# Designing a minibinder for an archaeal DUF424 family protein

A glutamine on a strand of the target, a DUF424 family protein from Archaea, offers hydrogen bonds amid hydrophobic side chains. An 82-residue helical minibinder meets this surface mainly through its third helix. Every structure and binding outcome here is computed, and none is measured.

Target sequence: MYVKIHPSGEKEVVAICDEVLIGKKLTQGELELNISESFYKGDKKSVEEVKEIMLASKNLNLVGEETIALAINLKILDKENIIEVCGVEHAQLFSN

Starting binder: SKFKKRVKRAIKKINEFTEEEANLPKGERRKFRKKLKNFREELKKLLREIKKEGDEEAIKIIKHLLQEVNTLLQKIMILIDQ

Modelled complex:
């Protein structure tokens, strides 16, 4: 999984994406999902590293089946808040 | 459905925000964030109305637009601190 940590003053935004999805632009009817390298292409991280990052972060942007399944397994993401575009899952967490 | 025109207008507006973000001058970042936050509240209100009527297709579309707005808000939050 790619993990890109975006510093933002006292808060950071962590973009996490399945590796195979990077750079894809998806359109399904009225729904669009752009998996841009500038936002999502960070460092490759192991599953265990990603788990630690997800639990420590309050602002997440998550794309892909593997990434989303991990967040669900950690119980930090509600299935109701997942949206699919061309079979690709996307969700965000805004704590606070 | 009775929400078709409002949903189409919301889709057009998110596309305009997406284009605006791509070409956003540094001096316009905070104003853009405020416009996005206002739009997010409009979408939340629309979603509540649609949920009362049970229009599942419109619910899915507005939930997606809310995710797009949240992604734009995350992006602009990063840019403002640069």

Each round makes substitutions in the template, the best binder so far, and is judged against it.

## Round 1

Does Lys75 to Trp do anything to binding at all?

Prediction: Yes, it weakens it. On helix 3, lysine rests against target Phe39. Tryptophan keeps that contact and adds target Ser38, but binder Gln67 loses a hydrogen bond to the target's Asn81 backbone. The bulky ring may shift the helix.

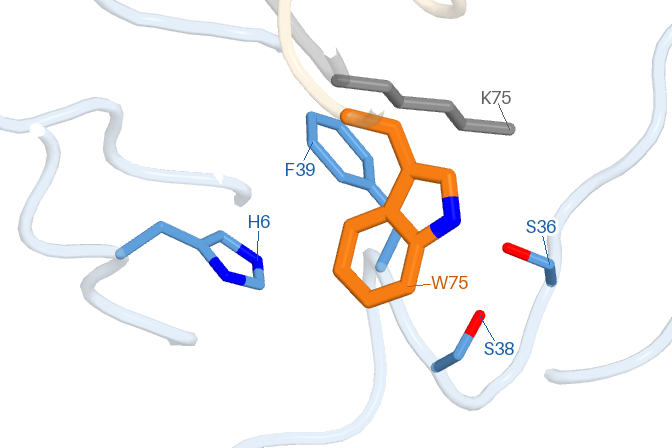
Lys75 to Trp near target Ser38 and Phe39, with the old side chain gray, the new one orange and target residues blue. In every panel, a dashed line is a polar contact in that particular model; the discussion ignores those that don't recur across predictions.

## Round 2

Does Asn70 to Ser compromise binding relative to the template?

Prediction: Yes, it compromises it. This helix 3 position trades target Phe94 for Gln92, and binder Lys63 and Gln67 lose contacts. Serine may be too short to reach the aromatic ring.

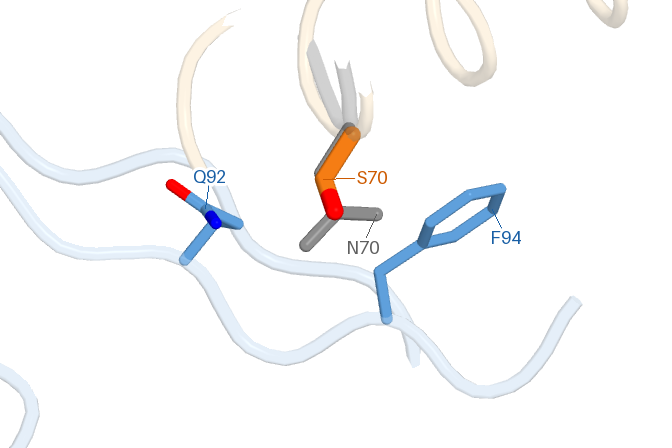
Asn70 to Ser near target Gln92 and Phe94.

## Round 3

Is combining Ile11 to Arg, Asn15 to Arg, Gln67 to Leu and Asn70 to Met an upgrade?

Prediction: No, it is a large downgrade. In the template, Ile11 on helix 1 touches target Glu30, while Gln67 and Asn70 engage the target's strands. The variant cannot be placed reliably, so the cause stays unclear.

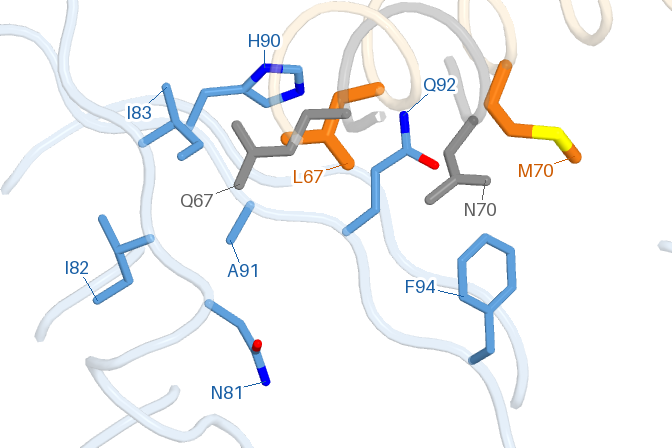
Gln67 to Leu and Asn70 to Met near target Ile83, Gln92 and Phe94.

## Round 4

Briefly, what do Gln67 to Arg, Gln74 to Arg and Lys75 to Ser do to binding?

Prediction: They impair it severely. Both glutamines donate hydrogen bonds to the target backbone in the template. Long, charged arginines may fit poorly there, but no dependable complex emerges to show it.

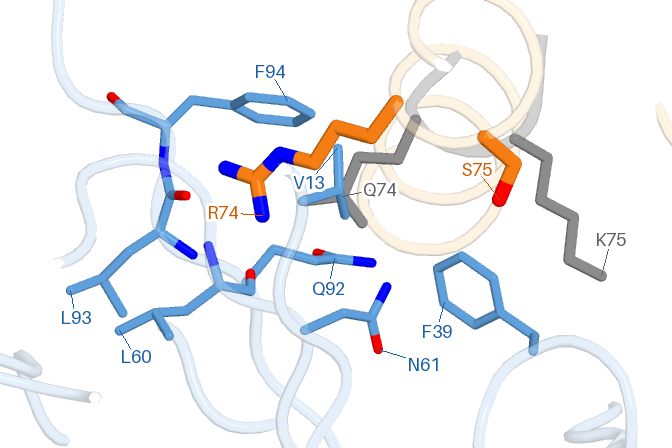
Gln74 to Arg and Lys75 to Ser, laid onto the template's pose, near target Val13, Phe39 and Asn61.

## Round 5

Is Asp81 to Gly likely to reinforce the interaction?

Prediction: Yes, it is likely reinforced. Aspartate, at the end of helix 3, hydrogen-bonds to target Ser8, whereas glycine only grazes Ser8 and Gly9. Contacts do not explain the gain, though shedding a charge that prefers water might help. Gly81 joins the template.

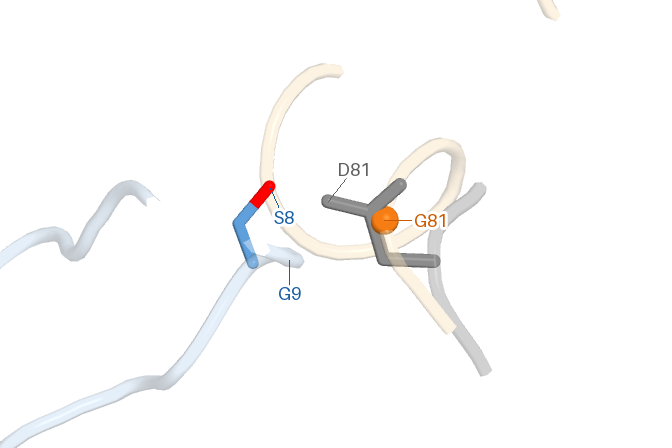
Asp81 to Gly near target Ser8 and Gly9.

## Round 6

What is the expected effect of Lys37 to Tyr, Gln67 to Ser, Lys75 to Tyr and Ile78 to His?

Prediction: Binding should diminish greatly. Position 37, on helix 2, loses its hydrogen bond to target Asn96, and Ser67 swaps hydrogen-bond partners. Tyr75 still meets target Phe39, while His78 leaves target Val13 and bonds to the Pro7 backbone. Lost hydrophobic packing may contribute.

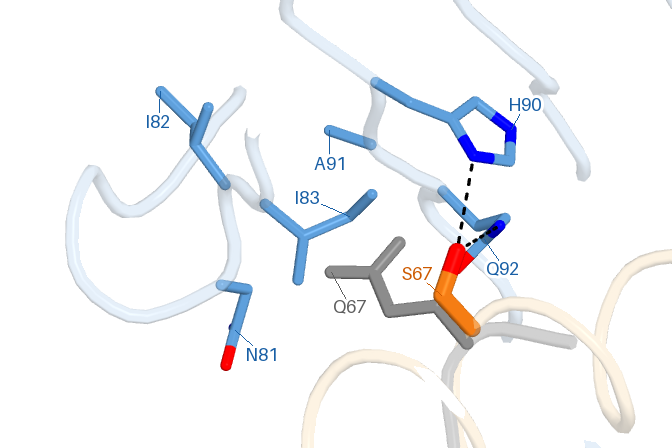
Gln67 to Ser near target Asn81, His90 and Gln92.

## Round 7

Do Asn15 to Lys, His64 to Phe and Gln67 to Leu affect binding at all?

Prediction: Yes, they strengthen it. Lys15 gains a salt bridge with target Glu32. Phe64 gives up histidine's hydrogen bond but extends its packing from target Leu31 and Ile83 to Glu32, Leu33 and Val85. Leu67 loses the bond to target Asn81 and adds packing against His90. This largely hydrophobic patch plausibly suits nonpolar side chains, though no substitution is isolated. All three carry forward.

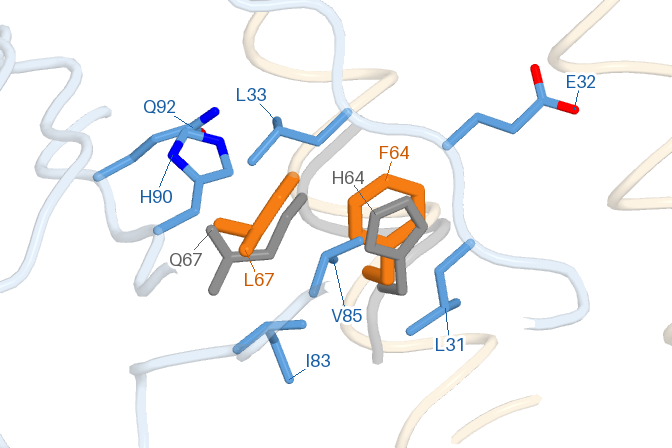
Gln67 to Leu and His64 to Phe near target Leu31, Leu33, Ile83 and Val85.

## Round 8

Do Glu21 to Gln, Arg33 to Gln, Ile59 to Val and Leu67 to Met compromise binding?

Prediction: Yes, they compromise it. The first three make no lasting target contact before or after. Methionine keeps leucine's partners and adds target Asn81 and Ile82, so the contacts offer no clear explanation.

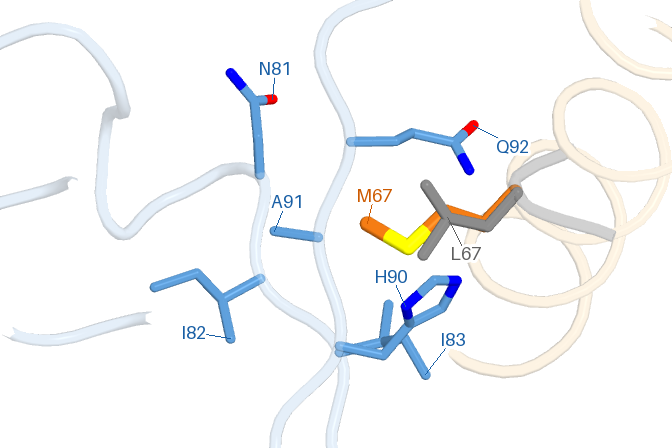
Leu67 to Met near target Asn81, Ile82 and Ile83.

## Round 9

Are Phe64 to Tyr, Leu67 to His, Leu73 to Gln and Gln74 to Phe an upgrade?

Prediction: No, they are a steep downgrade. Tyr64 loses target Leu33, Ile83 and Val85, and Gln73 loses target Phe94. Phe74 packs widely but cannot hydrogen-bond to target Asn61. New hydrogen bonds from Tyr64 and His67 apparently fail to compensate.

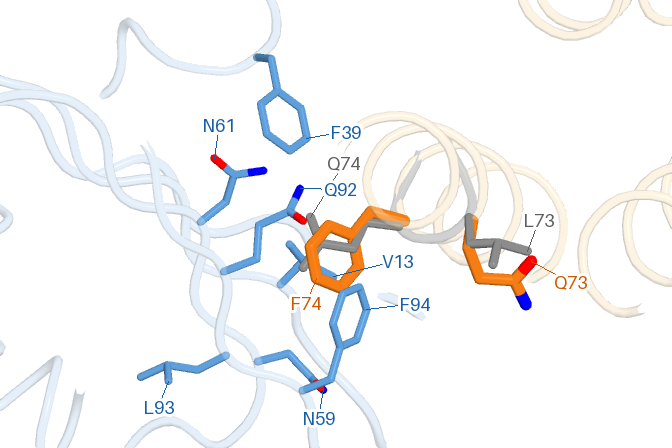
Gln74 to Phe and Leu73 to Gln near target Val13, Asn61 and Phe94.

## Round 10

In short, how do Lys15 to Arg, Phe64 to Leu and Gln74 to Glu affect binding?

Prediction: They impair it greatly. Arg15 drops the salt bridge with target Glu32, and the smaller Leu64 misses target Glu32 and Leu33. Glu74 keeps glutamine's contacts but puts a charge against target Val13 and Phe94, which may be costly.

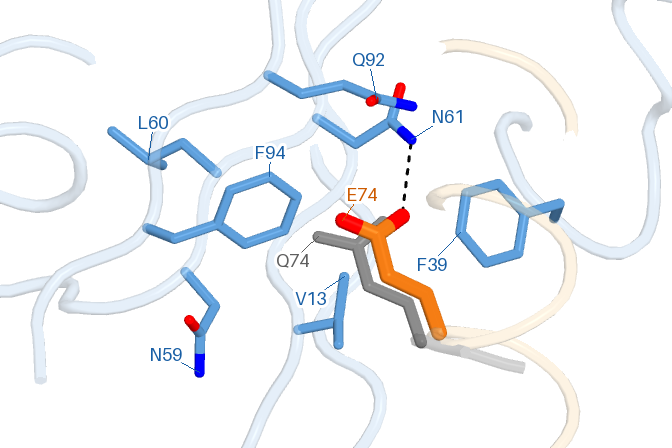
Gln74 to Glu near target Val13, Asn61 and Phe94.

## Round 11

Is Glu68 to Leu likely to reinforce the interaction?

Prediction: No, it is likely undermined. On helix 3, leucine settles against target Leu33, which glutamate only brushes. Other packing grows around target Leu31 and Gln28, but the Glu32 salt bridge, a hydrogen bond to Asn96 and one Ile83 contact disappear. These mixed changes leave the cause open.

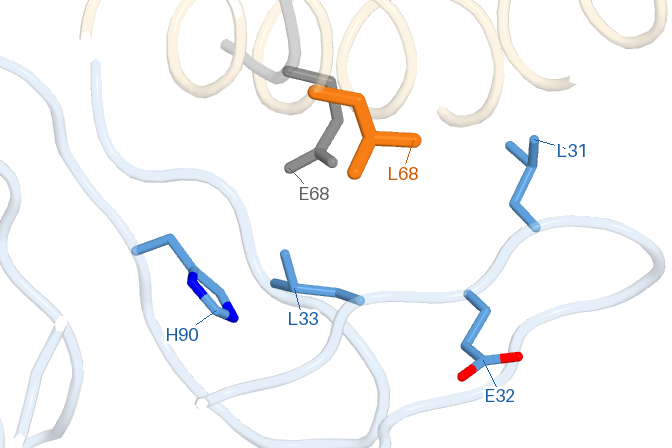
Glu68 to Leu near target Glu32 and Leu33.

## Round 12

What effect is expected from Lys63 to Glu, Phe64 to Gln, Thr71 to Phe and Gln74 to Glu?

Prediction: Binding should diminish sharply. The set removes the ring covering target Leu31 and Leu33, and the hydroxyl bonded to target Asn61 and Gln92. Either loss, or the added negative charge, could matter, but the variant has no trustworthy placement.

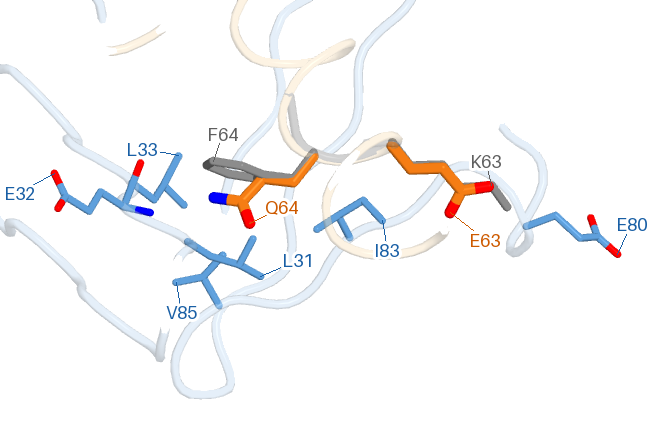
Phe64 to Gln and Lys63 to Glu, laid onto the template's pose, near target Leu31, Leu33 and Ile83.

## Round 13

Do Lys8 to Arg, Thr18 to Glu, Glu68 to Leu and Thr71 to Asn change binding at all?

Prediction: Yes, they strengthen it. On helix 1, Arg8 skims target Glu30 and Glu18 makes no stable contact. Leu68 again meets target Leu33, and Asn71 preserves threonine's hydrogen bonds to target Asn61 and Gln92. Since Leu68 alone fares worse, something among its companions presumably helps, but the contacts do not reveal what. All four enter the template.

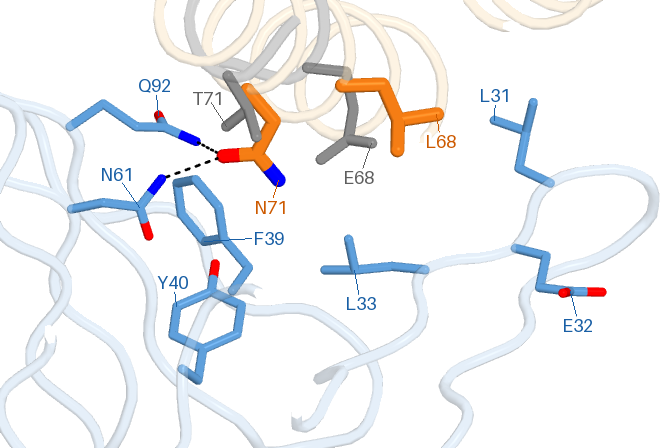
Thr71 to Asn and Glu68 to Leu near target Leu33, Asn61 and Gln92.

## Round 14

Do Phe64 to Leu, Gln74 to Glu and Gly81 to Lys compromise binding?

Prediction: Yes, severely. Leu64 loses target Glu32, Leu33 and Val85. Glu74, lacking glutamine's amide donor, loses the template's hydrogen bond to the target's Leu60 backbone. Lys81 touches target Ser8 and Gly9 but forfeits the backbone bond that glycine now makes with Gly9. Any of these may contribute.

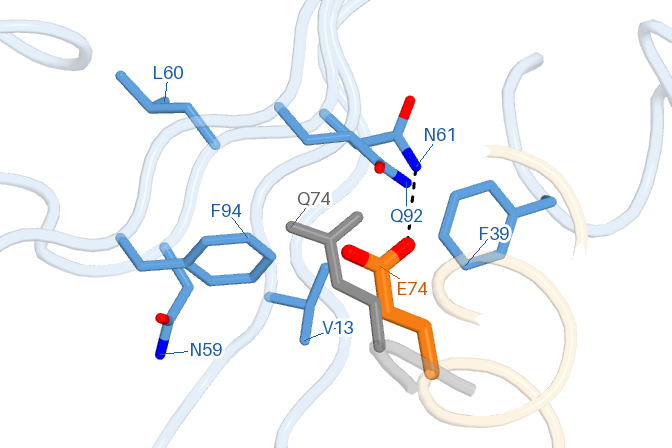
Gln74 to Glu near target Val13, Leu60 and Asn61.

## Round 15

Is Leu73 to Met an upgrade over the template?

Prediction: No, it is a sideways move. Both hydrophobic side chains lean on target Phe94 from helix 3, apparently about equally well. Leucine stays.

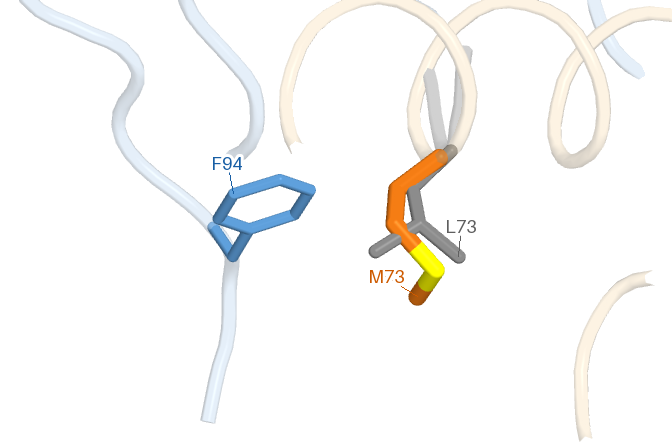
Leu73 to Met near target Phe94.

## Round 16

Briefly, what does Ile78 to Val do to binding?

Prediction: It has essentially no effect. Valine, one carbon smaller, keeps target His6 and Val13 but loses Phe39, suggesting that this last contact adds little. Isoleucine stays.

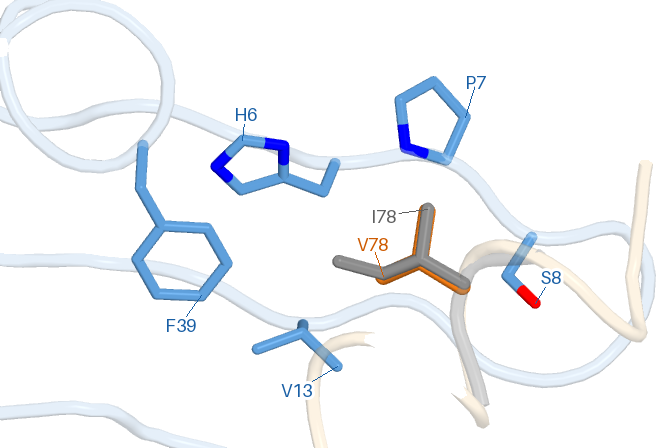
Ile78 to Val near target His6, Val13 and Phe39.

## What this target wants

The best design comes from round 13, with a confidently modelled interface and far better predicted binding than the start.

Final binder: SKFKKRVRRAIKKIKEFEEEEANLPKGERRKFRKKLKNFREELKKLLREIKKEGDEEAIKIIKFLLLLVNNLLQKIMILIGQ

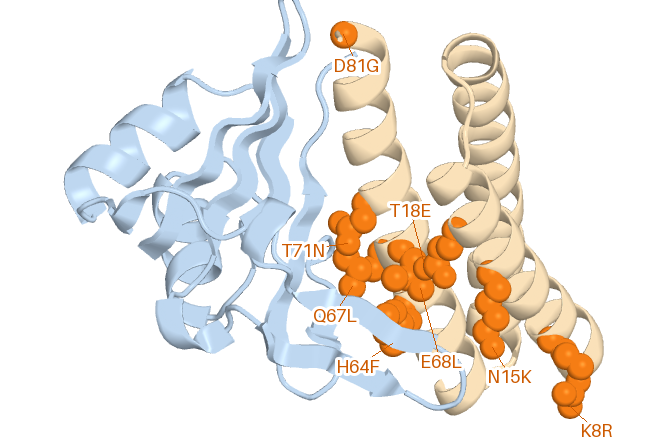
The final complex, with the target pale blue, the binder pale orange and side chains that differ from the start as orange spheres.

The predictions favor a third helix with hydrophobic groups flanking a polar center. On one side, aromatic Phe64 and aliphatic Leu67 and Leu68 cover target Leu31, Leu33, Ile83 and Val85, though Leu68 is favored only in combination. In the center, the neutral amides of Asn71 and Gln74 between them hydrogen-bond to target Asn61, Gln92 and the Leu60 backbone. Beyond, leucine or methionine at 73 suits target Phe94, isoleucine or valine at 78 suits target His6 and Val13, and glycine is preferred to aspartate at 81.

The predictions disfavor serine at binder position 70 and tryptophan at 75. They also argue against replacing Phe64 or Gln74: every such variant fares far worse, although each carries other substitutions too.